# Substitutions in a minibinder against a DUF2255 family protein

The target is a DUF2255 family protein from Lactobacillaceae.

Target sequence: MKIKVDERKKVMSNWINEELNEFDKAPTLQNKPLNDDGATFEEENPVWEVVANDKLYIRGAKGTQDTKWYIAGVKNGGQVGLNGKNYNVKYVPVKDKSEIDAVTAAFNKKYEGQYPIDLMVSDKVALATVELVKQ

Starting minibinder sequence: SEEEEEPGDSPELRRLKREANGLVDEMAAAGASEDMIEALRAWLFFVFELKDIPIYQAAVEALREQLRRLQ

Structure prediction before any mutation:
């Protein structure tokens, strides 16, 4: 049985390996989801990010319904910033449990040891996983 | 780095937020790397969004332990 990739979201990431390595190394990215006006950002805040299976991910602290940047970003897209560069992205919700679990493992690997990681990997926060898809 | 007064923040939430931010400032003064400070501040933004006194208390305790390791 063959599953077409374009049926999933019709959004394809254009991250190159060098960019993914930069995000994997960096402690945060600047998260800049767009407001409905398409011109101003809802907020510009640092967030933790992880790379898993050649994809870039972040999570919303209040889950899918109460995290303002998640709502704005999923609706309007936005930008992420790292090392003086800005990238246009779509915020694509992750619904597949095995993909969510891989992202949880990546958070544990990158950040475990110095911070209470349990919050970042809790069920509610894990459901607010988004893939940042470079446009 | 700027703190905003938010509607509904209790005096205890504000106090714990100030204490947590102060501990990160002390870590910077104690020589913690810029990357570590950046990660801690982003982690605190995540914590502060939850508006939950026990979670803020746990964050403060984690930061105190981290500061002790630097000193």
């Amino acid at each position: 049985m063959k599953i077409k990739v374009d049926e999933r979201k019709k959004v394809m990431s254009n991250w190159i390996n060098e960019e993914l390595n930069e995000f994997d190394k960096a402690p945060t990215l600047q998260n800049k989801p767009l407001n409905d006006d398409g011109a101003t950002f809802e907020e510009e805040n640092p967030v933790w990010e992880v790379v898993a299976n050649d994809k870039l991910y972040i999570r919303g602290a209040k889950g899918t319904q109460d995290t303002k940047w998640y709502i704005a970003g999923v609706k309007n897209g936005g930008q992420v910033g790292l090392n003086g560069k800005n990238y246009n992205v779509k915020y694509v919700p992750v619904k597949d449990k095995s993909e969510i679990d891989a992202v949880t493992a990546a958070f544990n690997k990158k950040y475990e040891g110095q911070y209470p990681i349990d919050l970042m990997v809790s069920d509610k926060v894990a459901l607010a996983t988004v893939e940042l898809v470079k446009q | 780095s700027e703190e905003e007064e938010e509607p509904g923040d209790s005096p205890e939430l504000r106090r714990l937020k100030r204490e947590a931010n102060g501990l990160v400032d002390e870590m910077a003064a104690a020589g913690a790397s810029e990357d570590m400070i950046e990660a801690l501040r982003a982690w605190l933004f995540f914590v502060f969004e939850l508006k939950d006194i026990p979670i803020y208390q746990a964050a403060v305790e984690a930061l105190r332990e981290q500061l002790r390791r630097l000193q």

All structures here are computed, and every effect on binding is a judgment drawn from the predicted interface rather than a measurement.

## Trial 1: A42F

The starting design is our first reference. Its A42, on helix 2, rests against target P46, and A42F replaces that methyl side chain with a large aromatic one. The variant's predicted affinity for the target drops sharply. The binder can no longer be placed reliably, so there are no new contacts to read. Most likely the helix lies too close to the target here to admit a ring.

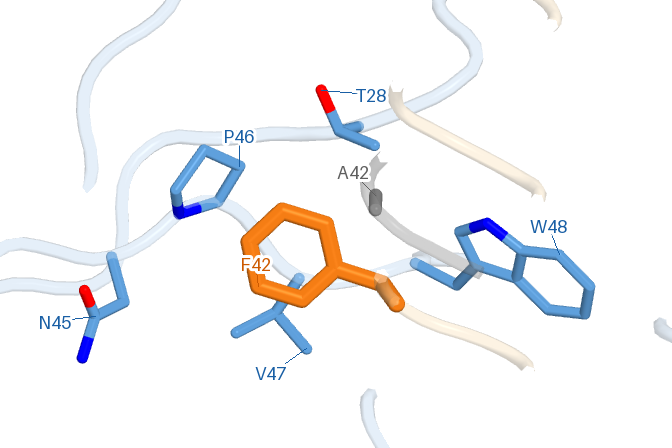
A42F beside target T28, P46, V47 and W48, with the old side chain in gray, the new one in orange and target residues in blue. Here and below, any dashes link polar atoms that lie close in one sampled model; some don't hold up in repeat predictions, and the text doesn't count them.

## Trial 2: F46Q

Binder F46, a turn further along helix 2, lies against target A61, L119, M120 and V125. Introducing F46Q leaves predicted affinity essentially unchanged, and the reference stays as it is. The glutamine gives up L119, M120 and V125, but still touches A61 and hydrogen bonds to its backbone. That polar interaction plausibly makes up for the lost hydrophobic packing.

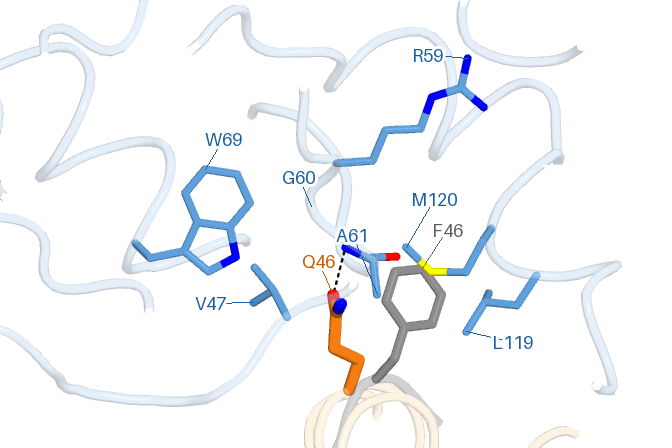
F46Q among target R59, G60, A61, L119 and M120.

## Trial 3: F45V

F45V shrinks a helix 2 phenylalanine that has no consistent contact with the target. Taken alone, this substitution is predicted to give tighter binding than the reference. The valine now sits against target N45, which suggests that a compact side chain fits this spot more readily than the ring does. F45V is carried forward in the new reference.

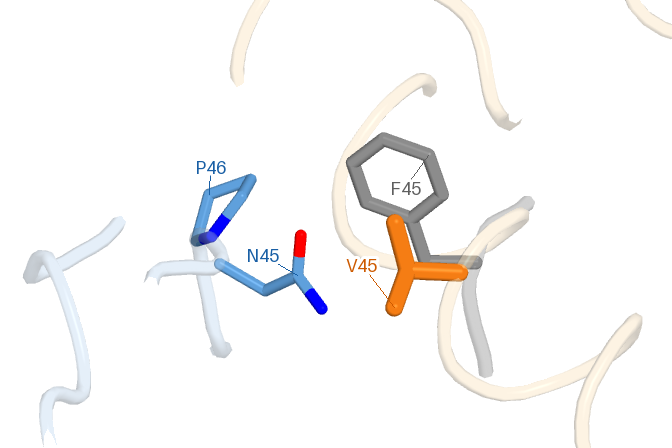
F45V next to target N45 and P46.

## Trial 4: A39D

Binder A39, on helix 2, touches target Y115 and makes a backbone hydrogen bond to target W48. With A39D, affinity appears in the prediction to be far lower than that of the reference. No dependable binding arrangement emerges. A carboxylate here would probably have to shed its water among aromatic side chains, with little to offset the charge.

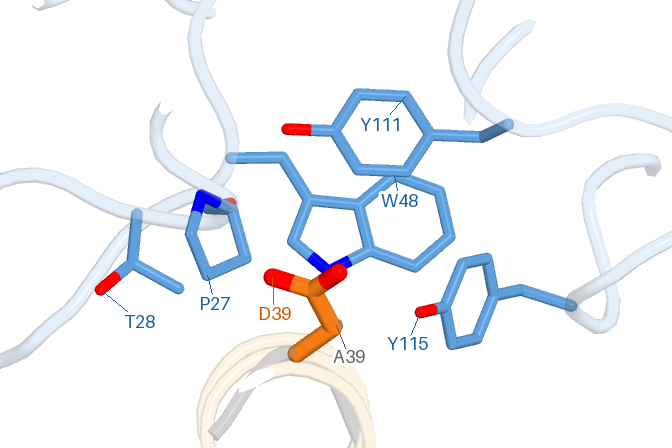
A39D, laid onto the earlier design's pose, near target P27, W48, Y111 and Y115.

## Trial 5: A39S

A39S adds only a hydroxyl to the same alanine beside target W48 and Y115. After this substitution, the binder is predicted to hold the target much more loosely than the reference does. Serine retains both the backbone hydrogen bond and the Y115 contact, so the contacts do not explain the loss. As with aspartate, the cost may lie in burying a polar group in largely nonpolar surroundings.

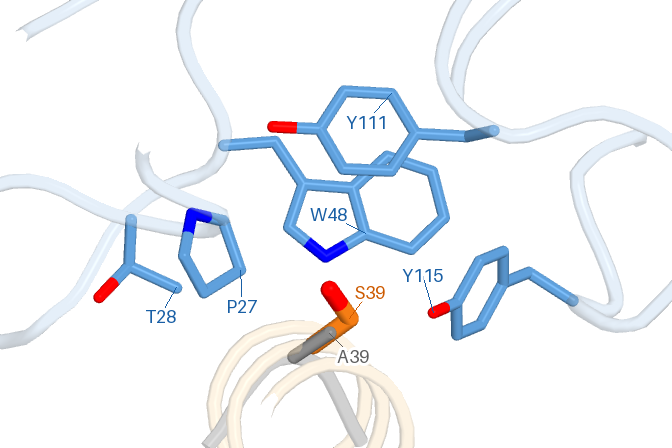
A39S with target P27, W48, Y111 and Y115.

## Trial 6: A42M

In the current reference, binder A42 nestles against target T28, P46 and V47. A42M puts a long, flexible, nonpolar side chain there. The computed outcome is a large loss of binding, and the complex no longer has a well-defined geometry. Methionine's flexibility does not rescue it, which points to a simple shortage of room.

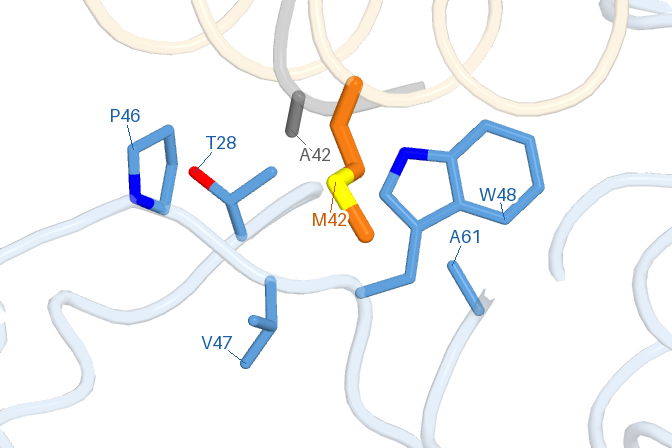
A42M facing target T28, P46, V47 and W48.

## Trial 7: E49N

Binder E49, late in helix 2, touches target A61 and makes a backbone hydrogen bond to target K62, while sitting near the like charge of target E43. E49N shortens the side chain and neutralizes it. The variant's predicted affinity falls steeply, and its position on the target becomes uncertain. Any relief of repulsion seems to be outweighed, perhaps because asparagine lacks the reach to lie along the target's A61 and K62 loop.

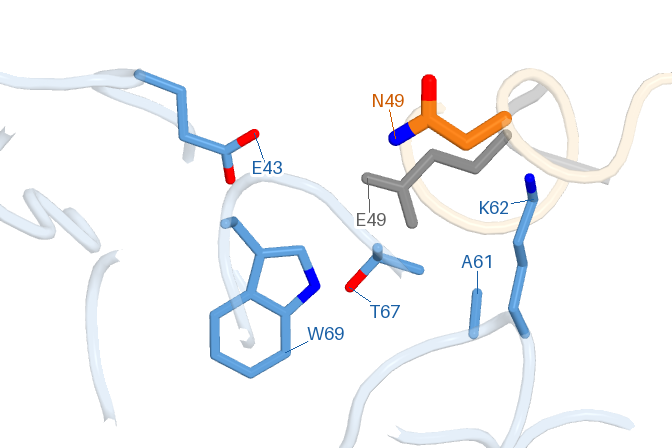
E49N near target E43, A61 and K62.

## Trial 8: F46M

The ring of binder F46 spans target G60, A61, L119, M120 and V125 in the reference. Introducing F46M lowers predicted affinity. Methionine keeps A61, L119 and M120 but loses G60 and V125. My reading is that it covers the patch less fully than phenylalanine, while offering nothing like the hydrogen bond that glutamine makes in exchange.

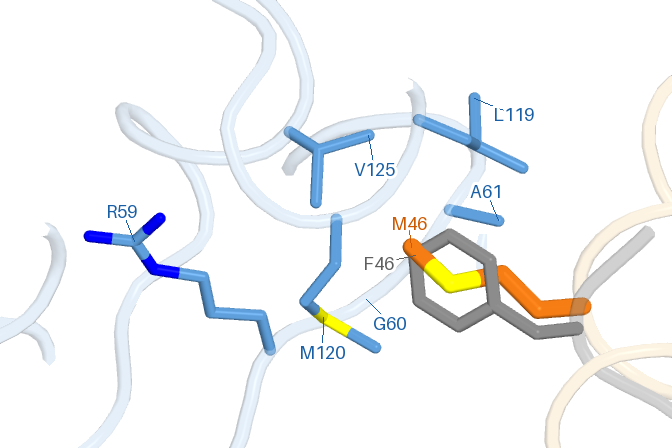
F46M against target G60, A61, L119, M120 and V125.

## Trial 9: A39V

A39V adds two methyl groups to the binder alanine that touches target Y115 and bonds through its backbone to target W48. On its own, this change is expected to make binding tighter than in the reference. Valine preserves the hydrogen bond and now fits against target P27, W48, Y111 and Y115. The site looks like a hydrophobic pocket that alanine underfills, which would also account for the poor showing of serine and aspartate. A39V joins F45V in the reference.

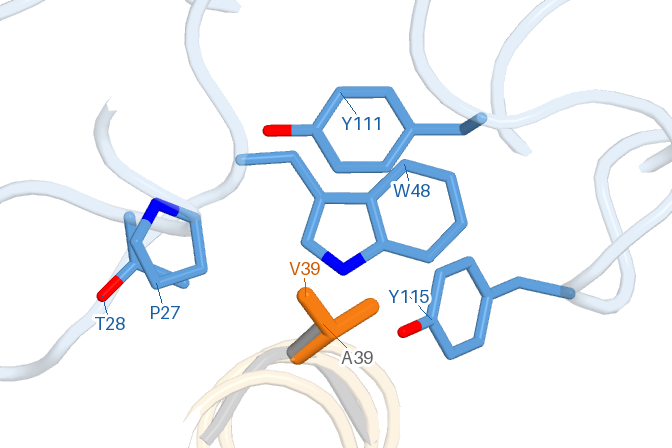
A39V among target P27, W48, Y111 and Y115.

## Trial 10: A42N

A42N places a modestly sized amide where the binder's alanine meets target T28, P46 and V47. Compared with the reference, the variant's modelled affinity is much lower. The prediction again fails to settle on a placement. Aromatic, flexible and polar replacements have now fared alike, so their shared extra volume is the likely problem.

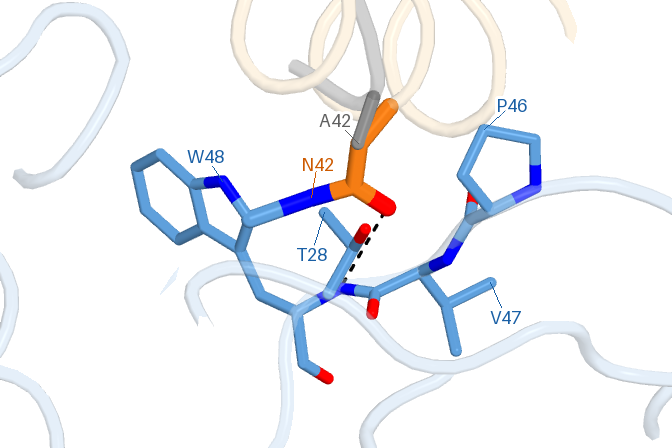
A42N beside target T28, P46, V47 and W48.

## Trial 11: E38F

Binder E38, on helix 2, lies over target P27 and T28 and hydrogen bonds to T28. After E38F, the binder is expected to grip the target far more weakly than the reference does. The phenylalanine touches only P27. Losing both the bond and the packing with T28 may contribute, and a rigid ring may also sit awkwardly against this loop.

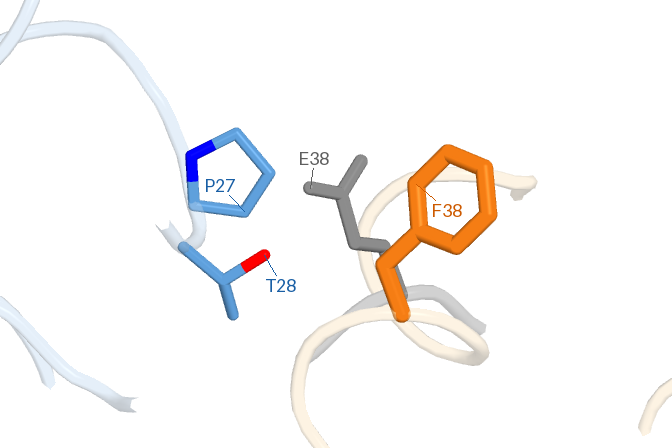
E38F next to target P27 and T28.

## Trial 12: F46Q

F46Q returns, now in a binder carrying V39 and V45, where F46 covers target G60, A61, L119, M120 and V125. The predicted outcome is no real change in binding, and the reference keeps phenylalanine. Glutamine touches target A61 and hydrogen bonds to the backbones of target R59 and A61. Elsewhere, binder L40 picks up target P116, and binder E49 shifts its packing from target A61 to K62. The site seems to accept either a ring across its hydrophobic patch or an amide paired with the loop backbone.

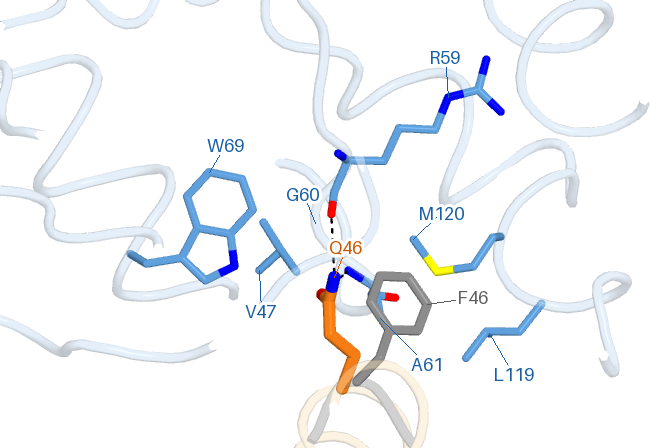
F46Q with target R59, G60, A61, L119 and M120.

## Trial 13: M36W and A42V

Two helix 2 residues grow together: M36, which touches target Y115, becomes tryptophan, and A42, against target T28, P46 and V47, becomes valine. The variant's predicted affinity decreases greatly, leaving no trustworthy complex to inspect. The earlier results at position 42 make valine the natural suspect, but this pair cannot separate its effect from that of the tryptophan.

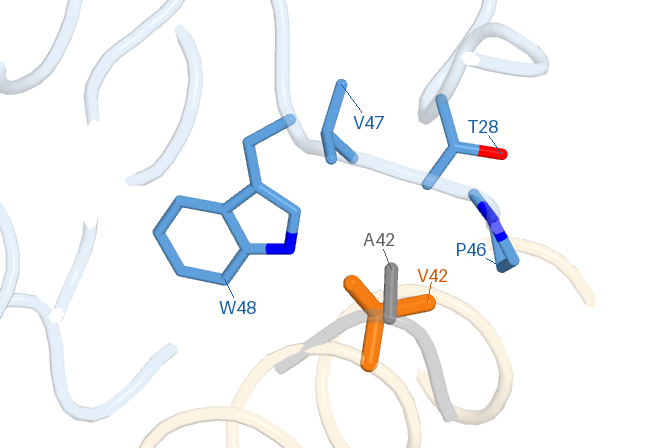
A42V near target T28, P46, V47 and W48.

## Trial 14: L40V

Binder L40, on helix 2, leans on target Y115. Introducing L40V reduces the binder's computed affinity. Valine still touches Y115, so the contacts alone give no explanation. The shorter side chain may meet the ring less snugly, and its beta branching is generally less favorable in a helix.

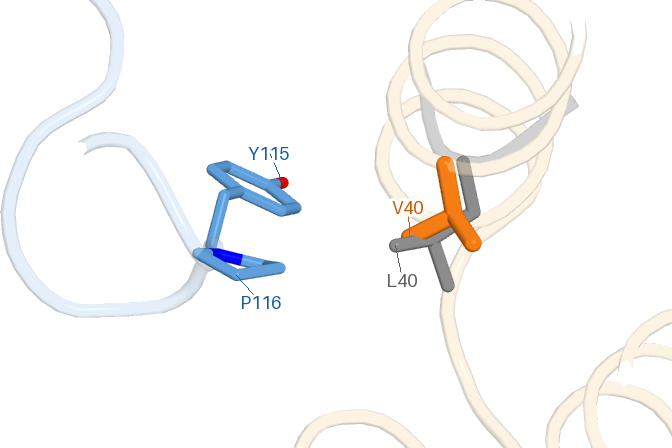
L40V beside target Y115 and P116.

## Trial 15: E38M and Q66M

Two polar binder residues become methionine. E38 packs against target P27 and T28 and hydrogen bonds to T28, while Q66, on helix 3, hydrogen bonds to the backbone of target Q114. Taken together, the substitutions are predicted to give tighter binding than the reference, and both are carried forward.

Both hydrogen bonds are gone: M38 touches only target P27, and M66 settles onto target Y115 and P116. The new nonpolar packing from helix 3 is a plausible source of the gain, though neither substitution is tested alone. Since M38 and the earlier F38 have the same contact, the lost T28 bond may not be the whole story for E38F; alternatively, M66 may be paying for that loss here.

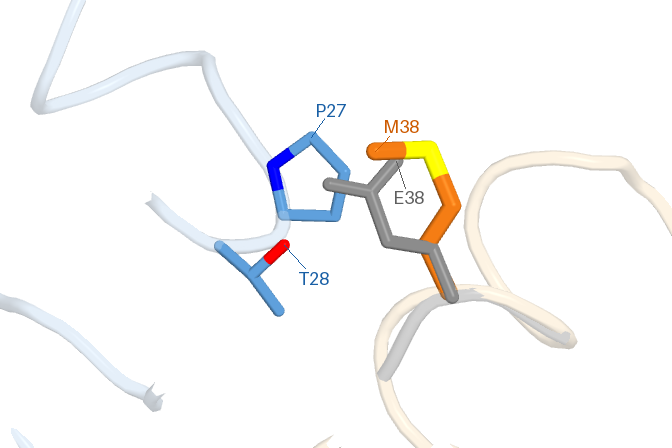
E38M with target P27 and T28.

## Trial 16: W43Q and F46D

This pair replaces two aromatic residues in the middle of helix 2. Binder W43 lies against target W48 and P116, and F46 covers target G60, A61, L119, M120 and V125. The variant's affinity is computed to be far below that of the reference, and no convincing docked arrangement is found. Removing both rings probably strips away much of the buried surface, and aspartate brings a charge to a hydrophobic patch. The share due to each is unknown.

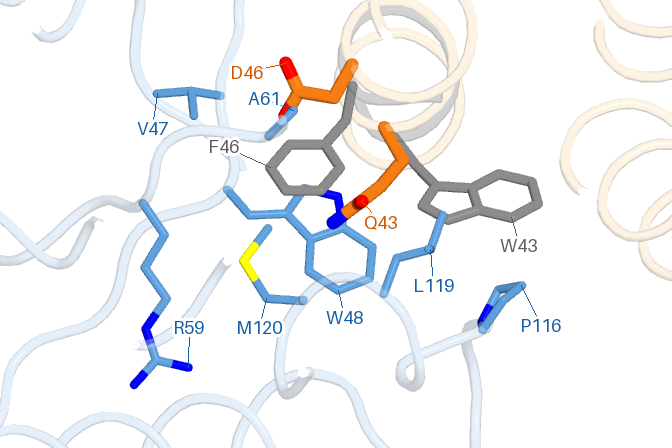
F46D and W43Q, laid onto the earlier design's pose, near target W48, A61, P116, L119 and M120.

## Trial 17: M36R and W43F

M36R puts a charge where the binder's methionine touches target Y115, and W43F puts a smaller ring against target W48 and P116. After these substitutions, the modelled binder holds the target more loosely than the reference does. F43 keeps both partners, whereas R36 makes no lasting contact with the target. The lost Y115 packing could explain the decline, but so could the smaller aromatic surface at position 43.

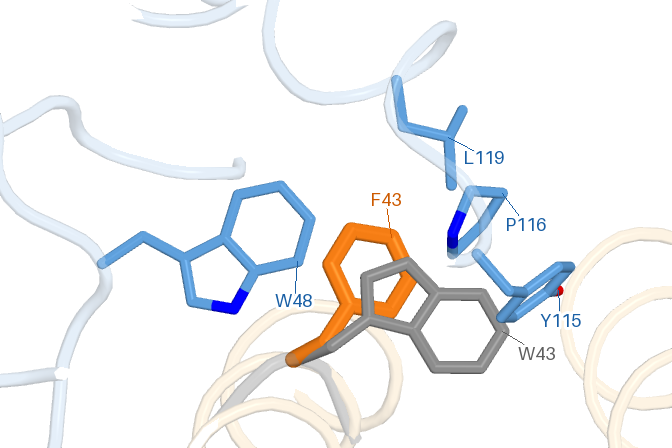
W43F among target W48, Y115, P116 and L119.

## Trial 18: F46R and E49M

F46R replaces the binder's ring over target G60, A61, L119, M120 and V125. E49M replaces the glutamate that touches target A61, bonds through its backbone to K62 and lies near E43. The predicted outcome is a severe loss of binding, with no reliable placement of the binder. Arginine may be costly to bury on the hydrophobic patch, and position 49 has already proved sensitive in the predictions, so either or both could be responsible.

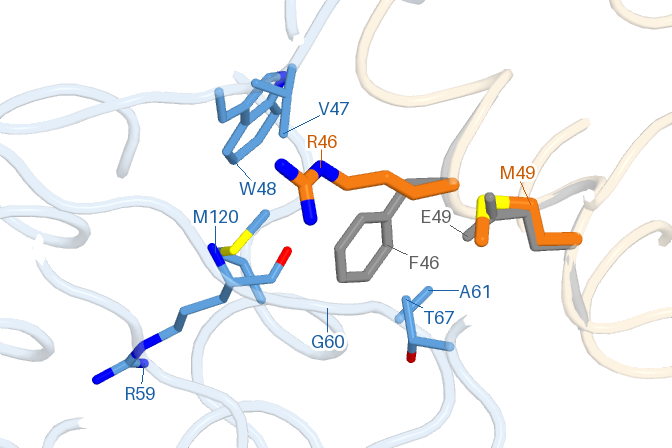
F46R and E49M, laid onto the earlier design's pose, near target R59, G60, A61 and M120.

## The final design: E38M, A39V, F45V and Q66M

The best design is the reference established in trial 15. It is predicted to bind far better than the starting design, and its interface is modelled with confidence.

Final sequence: SEEEEEPGDSPELRRLKREANGLVDEMAAAGASEDMIMVLRAWLVFVFELKDIPIYQAAVEALREMLRRLQ

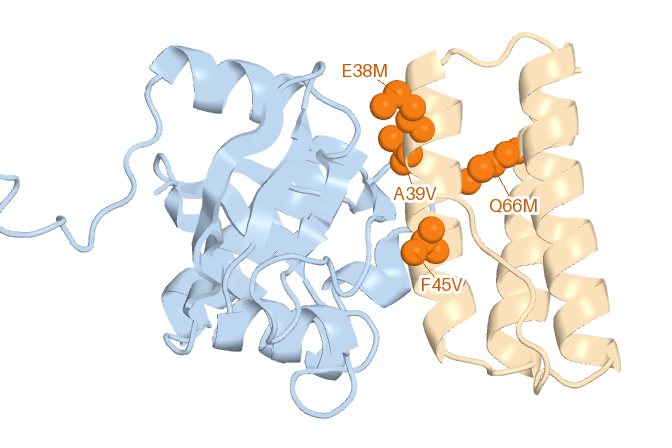
The whole final complex, with the target in pale blue, the binder in pale orange and the side chains that differ from the start as orange spheres.

## What this target wants from a binder

The predictions favor a largely nonpolar face on helix 2, with side chains closely matched to the available space. Binder position 42, against target T28, P46 and V47, is best left as alanine, since every variant with something larger there suffers a large predicted loss. Position 39 favors valine, which fills the pocket formed by target P27, W48, Y111 and Y115, and it disfavors serine and aspartate. At position 45, beside target N45 and P46, valine is preferred to phenylalanine.

Around target Y115 and P116, the favored binder presents M36, L40 and W43, joined by M66 from helix 3, with W43 also meeting target W48. Leucine does better than valine at 40, while the evidence for the other three comes only from paired substitutions. At binder position 38, over target P27, methionine is favored in combination with M66, whereas phenylalanine alone is strongly disfavored.

Binder position 46 does about equally well with phenylalanine reaching target L119, M120 and V125 or with glutamine bonding to the backbone around target A61; methionine is weaker in the predictions. Glutamate remains the preferred residue at 49, despite the nearby target E43. Above all, the predictions argue against bulk at 42, polarity at 39 and asparagine at 49, and, on the less direct evidence of paired substitutions, against charge at 36 or 46.